Side chains against a cupin: a minibinder, one design at a time

Our target today is a cupin from Candidatus Saccharibacteria bacterium, and our binder is an 83-residue minibinder.

The target chain reads: MSDSPSAPSFNPRNFDTSPYVKRIEKPWGYELHWVRPGEPYIGKLLHVNAGARLSLQLHDLKQESWLLISGQAAVIWEDSSGKLIETELQPGWGYSTRIGQKHRLKGITDADIIEVSTPEAGTTYRLEDDYARPDETPEQRKKERGE

The starting binder reads: GAGPLTPDEQREFDEQQREPARILRQDVELGNIDDAQARAIFRLRAERFLREHGRSEEAADRALRAAARRLPPANREFLERVL

Folding the sequences together gives this model.
Amino acid sequence: MSDSPSAPSFNPRNFDTSPYVKRIEKPWGYELHWVRPGEPYIGKLLHVNAGARLSLQLHDLKQESWLLISGQAAVIWEDSSGKLIETELQPGWGYSTRIGQKHRLKGITDADIIEVSTPEAGTTYRLEDDYARPDETPEQRKKERGE
Amino acid sequence: GAGPLTPDEQREFDEQQREPARILRQDVELGNIDDAQARAIFRLRAERFLREHGRSEEAADRALRAAARRLPPANREFLERVL
Repeated sequence: MSDSPSAPSFNPRNFDTSPYVKRIEKPWGYELHWVRPGEPYIGKLLHVNAGARLSLQLHDLKQESWLLISGQAAVIWEDSSGKLIETELQPGWGYSTRIGQKHRLKGITDADIIEVSTPEAGTTYRLEDDYARPDETPEQRKKERGE
Repeated sequence: GAGPLTPDEQREFDEQQREPARILRQDVELGNIDDAQARAIFRLRAERFLREHGRSEEAADRALRAAARRLPPANREFLERVL
């Protein structure tokens, strides 16, 4: 076999072509986690029932972006003065949070929202919650997801 | 009241600061948050840890300054700067 320099070769043994999804039930609807655990990014579909609200929350080590896929939804979130405002999500536009920014998604109709984020890290602090849930720490998150 | 963290509690706390120091430093460098916002997050996390261990939340600055000494140099410098 020739020993000449050429393009690098890669061992394909870890190339996994199988599809992935995990469904997580929530009191406001459900999540489909379509990116495998361990990837350097997170992708979810959030199904929010009509009239349901997620907690008013902040993340200490995570930031996220949303894209409305179907239905009507809004976000209540802090603006640059620290005031909570409501923004109806426009189809085709992205909406992004920063670490520490208070936010709460709500469904106007049944809605599907794609969420992408930095990797799962830290705690979700629930400041108000219609379902009386505690903060979601990494430990609580593992328990709730069966991991 | 309750005193500062025990040595075992401080070691656990120190280990837990590695990831926030890395993430928050990067986010400040990107201009997504500023030093004051990073400080607020460090304090929020420290106060939760203290509360969960039955310690006074007033010890947060002490606990964070002790933890900074255990971080890699760039992260130590960052945490010390924002405190």

Everything I show you is computed, not measured: a structure prediction model supplies the poses, and its confidence in the interface is how we infer what each sequence change does.

The starting design is our first parent, and the first design to test against it carries Ile33Val + Ile41Val. This variant should bind the target less tightly than the parent, by the model's prediction, so the parent stays. In the parent, binder Ile41, on the second helix, lies against target Asp60 and Ile99, while Ile33, in the loop before that helix, only grazes Ile99. The variant has no pose we can trust, so its new contacts are unknown. Valine is one carbon shorter than isoleucine, and the likely reason is lost nonpolar contact, though we can't say at which position.

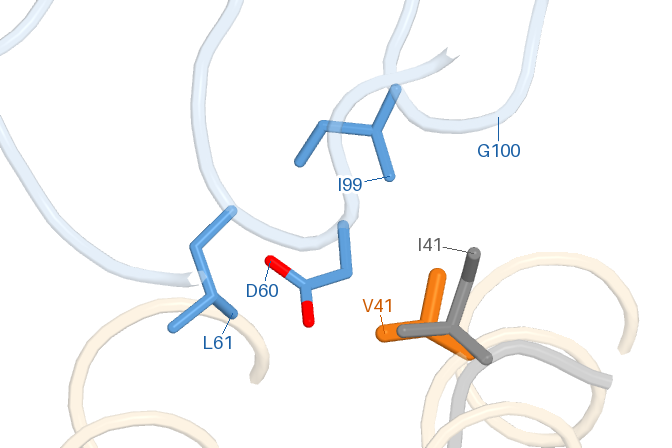
Close-up of Ile41Val in the binder, old side chain gray and new one orange, with target residues Asp60, Leu61, Ile99 and Gly100 in blue. The close-ups each come from a single predicted structure, whose polar contacts are dashed; the description keeps to bonds found in a majority of the models.

The next design keeps one of those substitutions and changes its partner: Ile23Val + Ile41Val. Predicted binding verdict for this pair in the binder: much worsened, and the parent stays. Ile23 sits on the first helix and rests on target Leu61. Again the model doesn't settle on a pose. Both substitutions trim a nonpolar side chain that touches the target, so reduced contact is a fair inference. The drop is larger than with Ile33Val + Ile41Val, which hints that Ile23 matters more than Ile33.

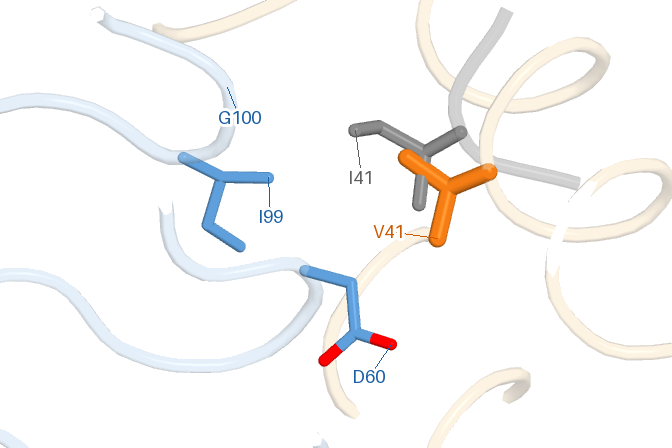
Close-up of Ile41Val in the binder, with target residues Asp60, Ile99 and Gly100.

Now a single substitution on the first helix, Asp27Gln. Its likely effect is that binding gets stronger, as modelled, and this design becomes the parent. Asp27 makes only slight contact with target Gln63 and Ile99. Gln27 hydrogen-bonds to Gln63 and lies firmly against Ile99, and binder Asn32 gains a hydrogen bond to Gln63 as well. Glutamine is longer than aspartate and carries no charge, which probably suits a polar neighbor beside a nonpolar one.

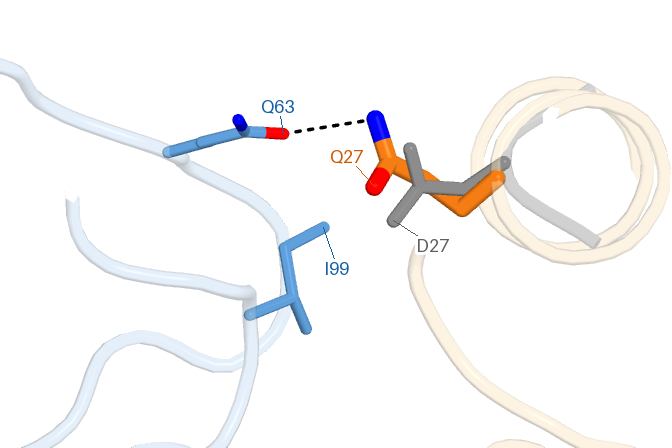
Close-up of Asp27Gln in the binder, with target residues Gln63 and Ile99.

From that parent we make four substitutions at once: Leu24Phe + Gln27Leu + Arg45Met + Arg48Lys. A note on this set: predicted binding goes down, and a long way, so the parent stays. Leu24 touches target Leu61 and Ile99, Gln27 has the contacts we just met, and Arg45 and Arg48 form salt bridges with target Asp60 and Asp135. There's no reliable pose for the variant. Methionine has no charge to offer Asp60 and leucine can't hydrogen-bond to Gln63 through its side chain, so lost polar contacts may contribute, but four changes together can't be untangled.

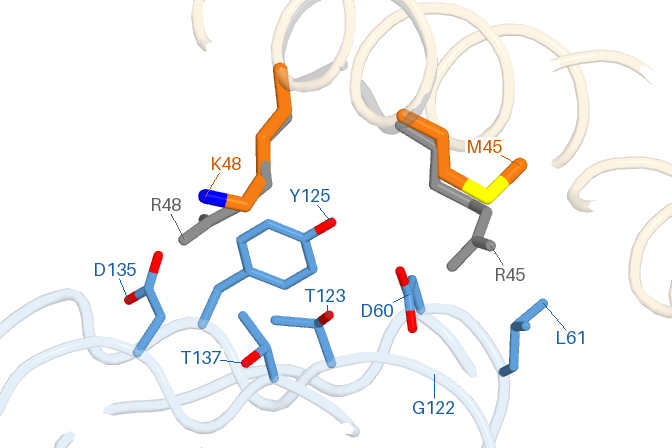
Close-up of Arg48Lys and Arg45Met in the binder, laid onto the earlier design's pose, with target residues Asp60, Leu61, Gly122, Thr123, Tyr125, Asp135 and Thr137.

Back to position 27 by itself, with Gln27Arg. It seems that this variant binds the target less strongly than the parent, in the model's estimate, and Gln27 stays. Arg27 still lies against target Ile99, but the hydrogen bond to Gln63 is gone, and so is the one from binder Asn32 to Gln63. A long, positively charged side chain appears to fit this spot less well than a neutral amide.

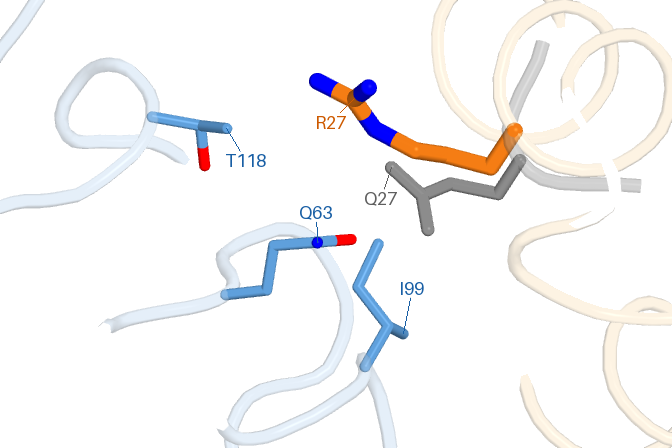
Close-up of Gln27Arg in the binder, with target residues Gln63, Ile99 and Thr118.

The next design combines Glu19Arg + Leu24Ala + Ile33Phe + Arg48Asn. Scoring of this variant against the target places it far below the parent, again as a prediction, and the parent stays. Glu19 and Ile33 have only light contacts, with target Leu61 and Ala121 and with Ile99 respectively. Leu24 and Arg48 have more to lose: alanine is much smaller than leucine, and asparagine can't form arginine's salt bridge with Asp135. Those are plausible costs, but the pose is uncertain and no single change can be blamed.

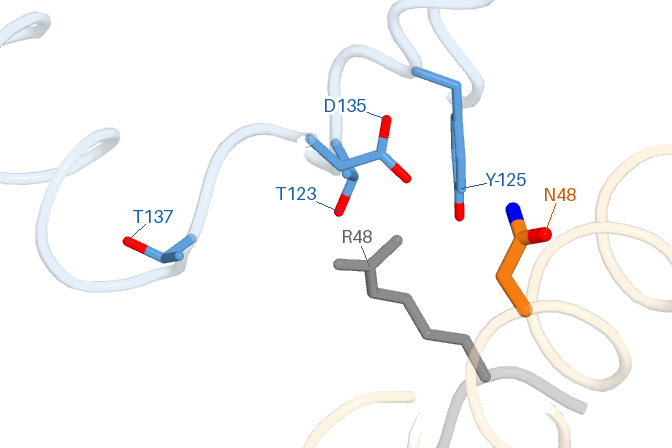
Close-up of Arg48Asn in the binder, with target residues Thr123, Tyr125, Asp135 and Thr137.

Two substitutions on the first helix come next, Asp14Thr + Pro20Ala. This variant should bind the target more tightly than the parent, according to the model, and it becomes the new parent. Position 14 has no steady contact with the target before or after. Position 20 touches target Leu61 as proline and still does as alanine. The contacts don't explain the gain. One possibility is that alanine suits a helix better than proline, which lacks the backbone hydrogen that helices use.

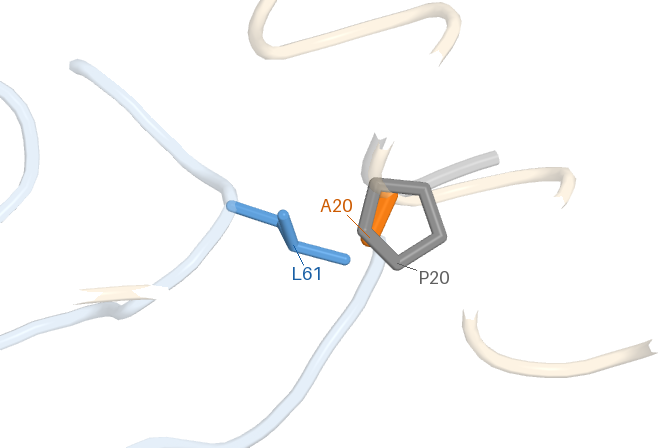
Close-up of Pro20Ala in the binder, with target residue Leu61.

In the loop between the first two helices, we try Asn32Leu. Predicted binding verdict for this substitution in the binder: steady, so the parent is kept. Asn32 hydrogen-bonds to target Gln63, and its backbone hydrogen-bonds to Arg98. With leucine both bonds disappear, yet the side chain still rests against Arg98. That remaining contact may make up for the lost polar ones.

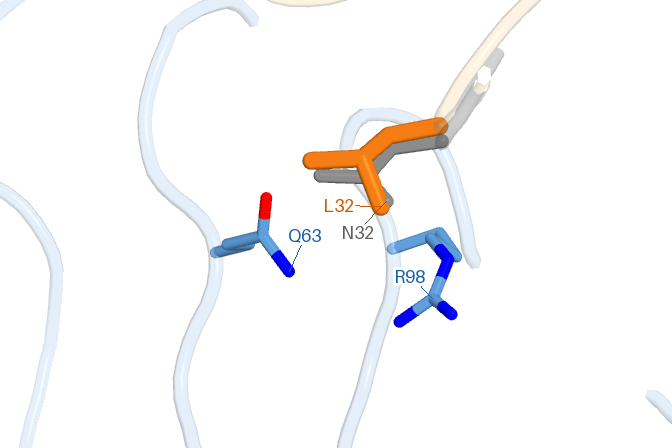
Close-up of Asn32Leu in the binder, with target residues Gln63 and Arg98.

Leu24 now gets a test of its own, Leu24Glu. The likely effect is that binding gets much weaker, in the model's view, and leucine stays. The parent's Leu24 sits against target Leu61 and Ile99, both nonpolar. The glutamate variant gives no dependable pose, so we don't see where the new side chain goes. The natural inference is that a negative charge is poorly matched to two greasy neighbors.

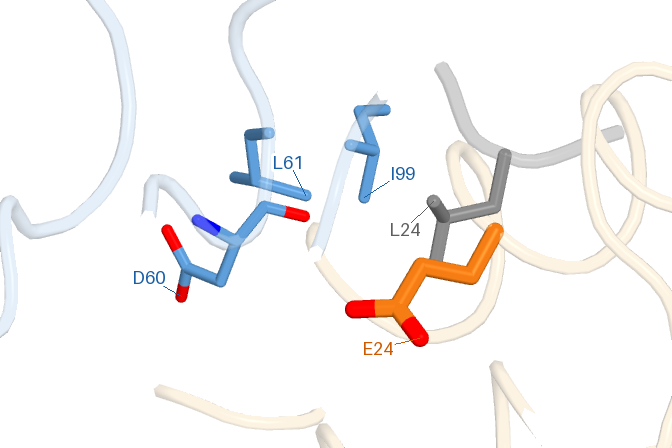
Close-up of Leu24Glu in the binder, with target residues Asp60, Leu61 and Ile99.

On the second helix, the substitution is Arg48His. A note on this one: predicted binding goes up, and the design becomes the parent. Arg48 touches target Tyr125 and makes a salt bridge with Asp135. His48 keeps the Tyr125 contact and has a hydrogen bond to Asp135 in place of the salt bridge. Binder Asn32 loses its backbone hydrogen bond to Arg98, so the gain isn't a matter of more contacts. Perhaps histidine's aromatic ring is a better companion for the tyrosine.

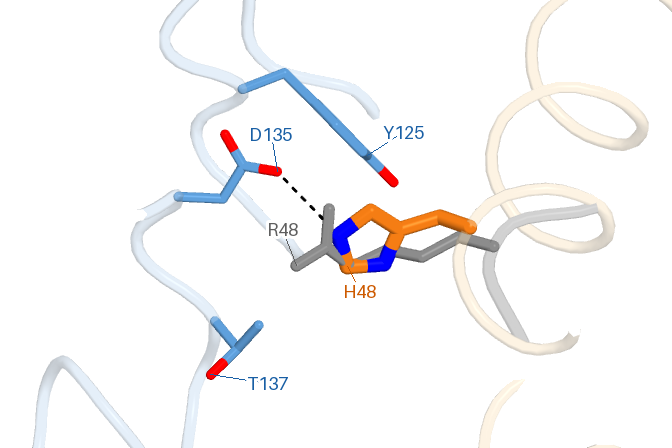
Close-up of Arg48His in the binder, with target residues Tyr125, Asp135 and Thr137.

Two positions we know return together in Leu24Tyr + Ile41Val. It seems that this variant binds the target far less strongly than the parent, as computed, and the parent stays. Leu24 touches Leu61 and Ile99, and Ile41 touches Asp60 and Ile99, so both substitutions alter the surroundings of target Ile99. Tyrosine is bulkier than leucine and has a polar hydroxyl, which may not suit this nonpolar patch. The pose is unresolved, and the two effects can't be separated.

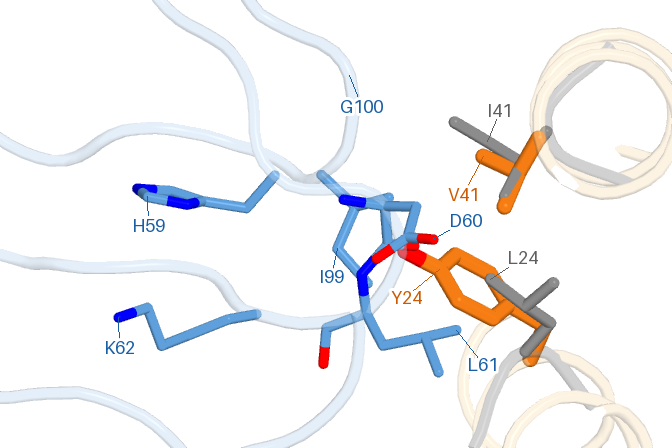
Close-up of Leu24Tyr and Ile41Val in the binder, laid onto the earlier design's pose, with target residues His59, Asp60, Leu61, Lys62, Ile99 and Gly100.

A broader set follows: Glu19Gln + Ile23Val + Leu24Met + Leu44Phe. Scoring of this variant against the target places it far below the parent, by prediction, and the parent stays. Glu19 has only a faint contact with target Ala121. The other three are nonpolar residues at the interface: Ile23 on Leu61, Leu24 on Leu61 and Ile99, and Leu44 on Tyr125. Their replacements are nonpolar too, so shape and size may matter here as much as polarity. Without a firm pose, that stays a guess.

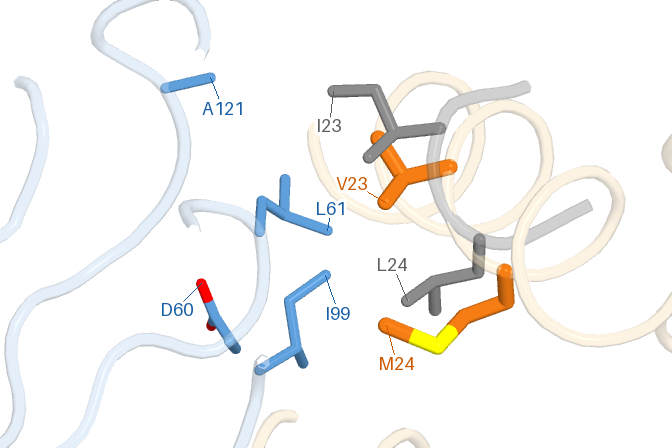
Close-up of Leu24Met and Ile23Val in the binder, with target residues Asp60, Leu61, Ile99 and Ala121.

Near the start of the binder chain, we substitute Ala2Arg. This variant should bind the target about as well as the parent, the model suggests, and the parent is kept. Position 2 lies in a loop and has no steady contact with the target, as alanine or as arginine. Adding a positive charge there seems to have little to act on.

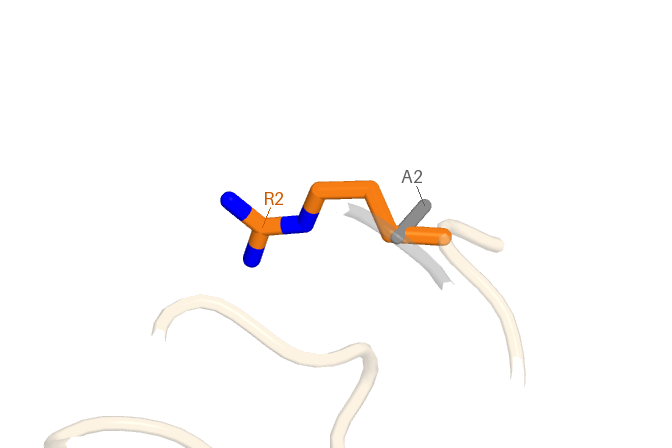
Close-up of Ala2Arg in the binder, with no target residue close enough to be drawn.

Now we put the original residue back at position 20, with Ala20Pro. Predicted binding verdict for this substitution in the binder: much worsened, so alanine stays. Pro20 still touches target Leu61, but binder Arg45 loses its contact with Leu61, and Asn32 loses its hydrogen bond to Gln63. This isolates position 20, which Asp14Thr + Pro20Ala did not. The disturbance reaches other residues, which fits the idea that proline sits awkwardly in this helix.

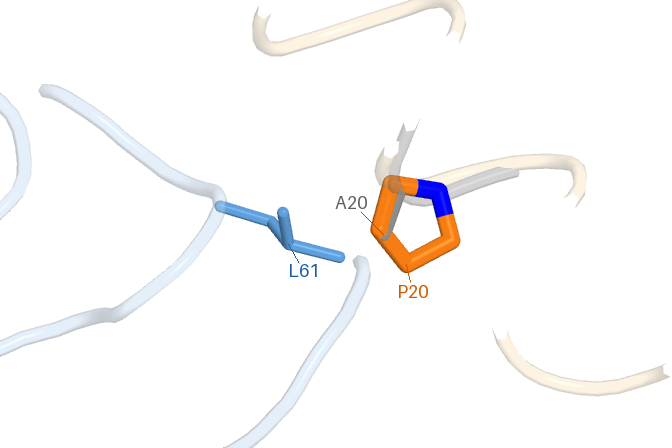
Close-up of Ala20Pro in the binder, with target residue Leu61.

At position 48 we try a nonpolar side chain, His48Val. The likely effect is that binding gets weaker, as modelled, and histidine stays. Val48 still touches target Tyr125 but can't keep the hydrogen bond to Asp135, and the bond from binder Asn32 to Gln63 goes too. Valine has neither a polar group for the aspartate nor a ring for the tyrosine.

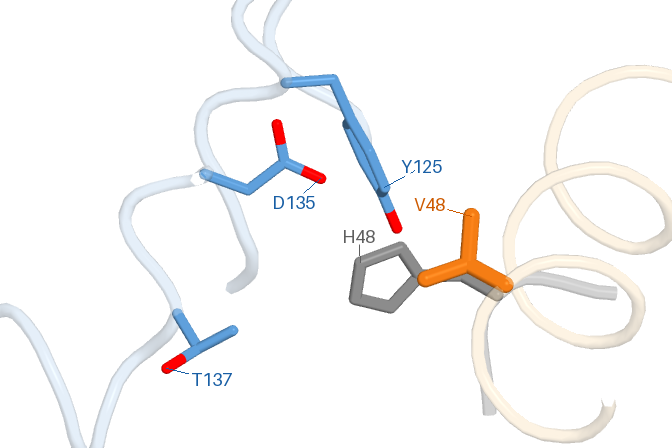
Close-up of His48Val in the binder, with target residues Tyr125, Asp135 and Thr137.

The next pair is Gln27Ser + Ile41Thr. A note on it: predicted binding goes down sharply, and the parent stays. Ser27 is left with only glancing contact with target Gln63 and Ile99, and its hydrogen bond to Gln63 is lost, as is Asn32's. Thr41 keeps Asp60 but lets go of Ile99. Both new side chains are small and polar, so weaker contact around Ile99 is a reasonable explanation, with the blame unassigned between them.

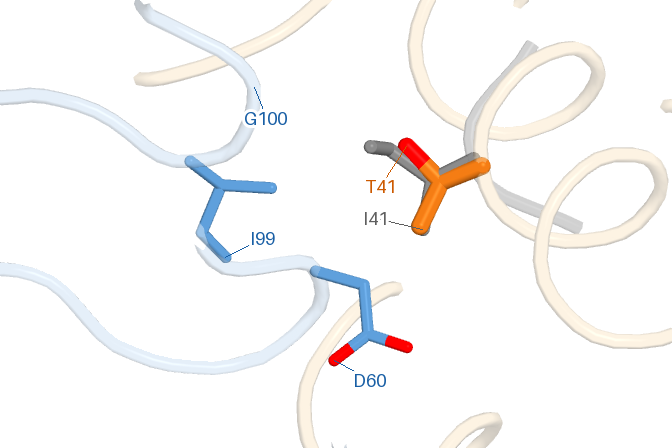
Close-up of Ile41Thr in the binder, with target residues Asp60, Ile99 and Gly100.

Here we have four substitutions, Gln17Glu + Asn32Leu + Glu58Asp + Asn75Asp. It seems that this variant binds the target more strongly than the parent, in the model's estimate, and it is carried forward. Positions 17, 58 and 75 have no steady contact with the target before or after. Leu32 gives up the hydrogen bond to Gln63, while its backbone gains one to Arg98 and the side chain still rests there. Asn32Leu alone made no real difference in an earlier parent, so the contacts leave the source of this gain open.

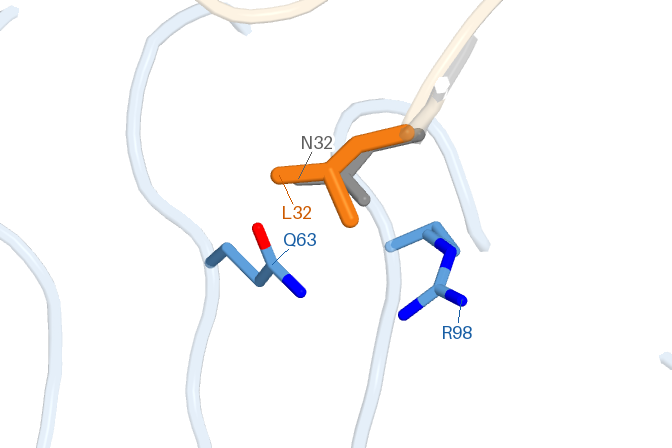
Close-up of Asn32Leu in the binder, with target residues Gln63 and Arg98.

That last design is the best of the series, and it is predicted to bind far better than the starting one. Its sequence reads: GAGPLTPDEQREFTEQEREAARILRQQVELGLIDDAQARAIFRLRAEHFLREHGRSEDAADRALRAAARRLPPADREFLERVL

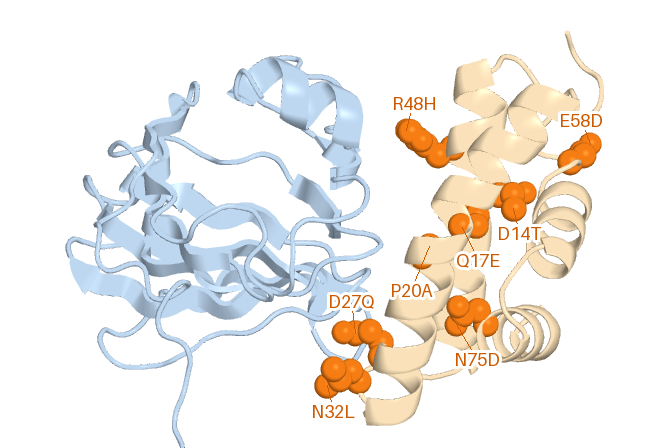
The whole final complex, target in pale blue and binder in pale orange, with the side chains that differ from the start shown as orange spheres.

So what does this target want from a binder? The predictions favor a nonpolar core around target Leu61 and Ile99, supplied by binder Ile23, Leu24 and Ile41. Leu24 is the clearest case: glutamate alone is a large loss, and every set that replaces leucine with something else also falls far. For Ile23 and Ile41, shorter or more polar replacements appear only in losing combinations, so keep isoleucine, with some doubt about each one's share.

Around that core, the predictions favor polar side chains matched to their neighbors. At position 27, a neutral glutamine reaches Gln63 and Ile99 and does better than aspartate or arginine. At position 48, histidine serves Tyr125 and Asp135 better than arginine or valine. Arg45 pairs with Asp60 and is worth keeping, though its only replacement, methionine, came in a crowd. The same caution applies to Leu44 against Tyr125.

Position 20 calls for alanine, and proline is the thing to avoid there. Position 32 is forgiving: asparagine and leucine look equivalent when swapped alone. Above all, avoid putting charge against the Leu61 and Ile99 patch at position 24, and don't expect much from a charge placed out of the target's reach, as at position 2.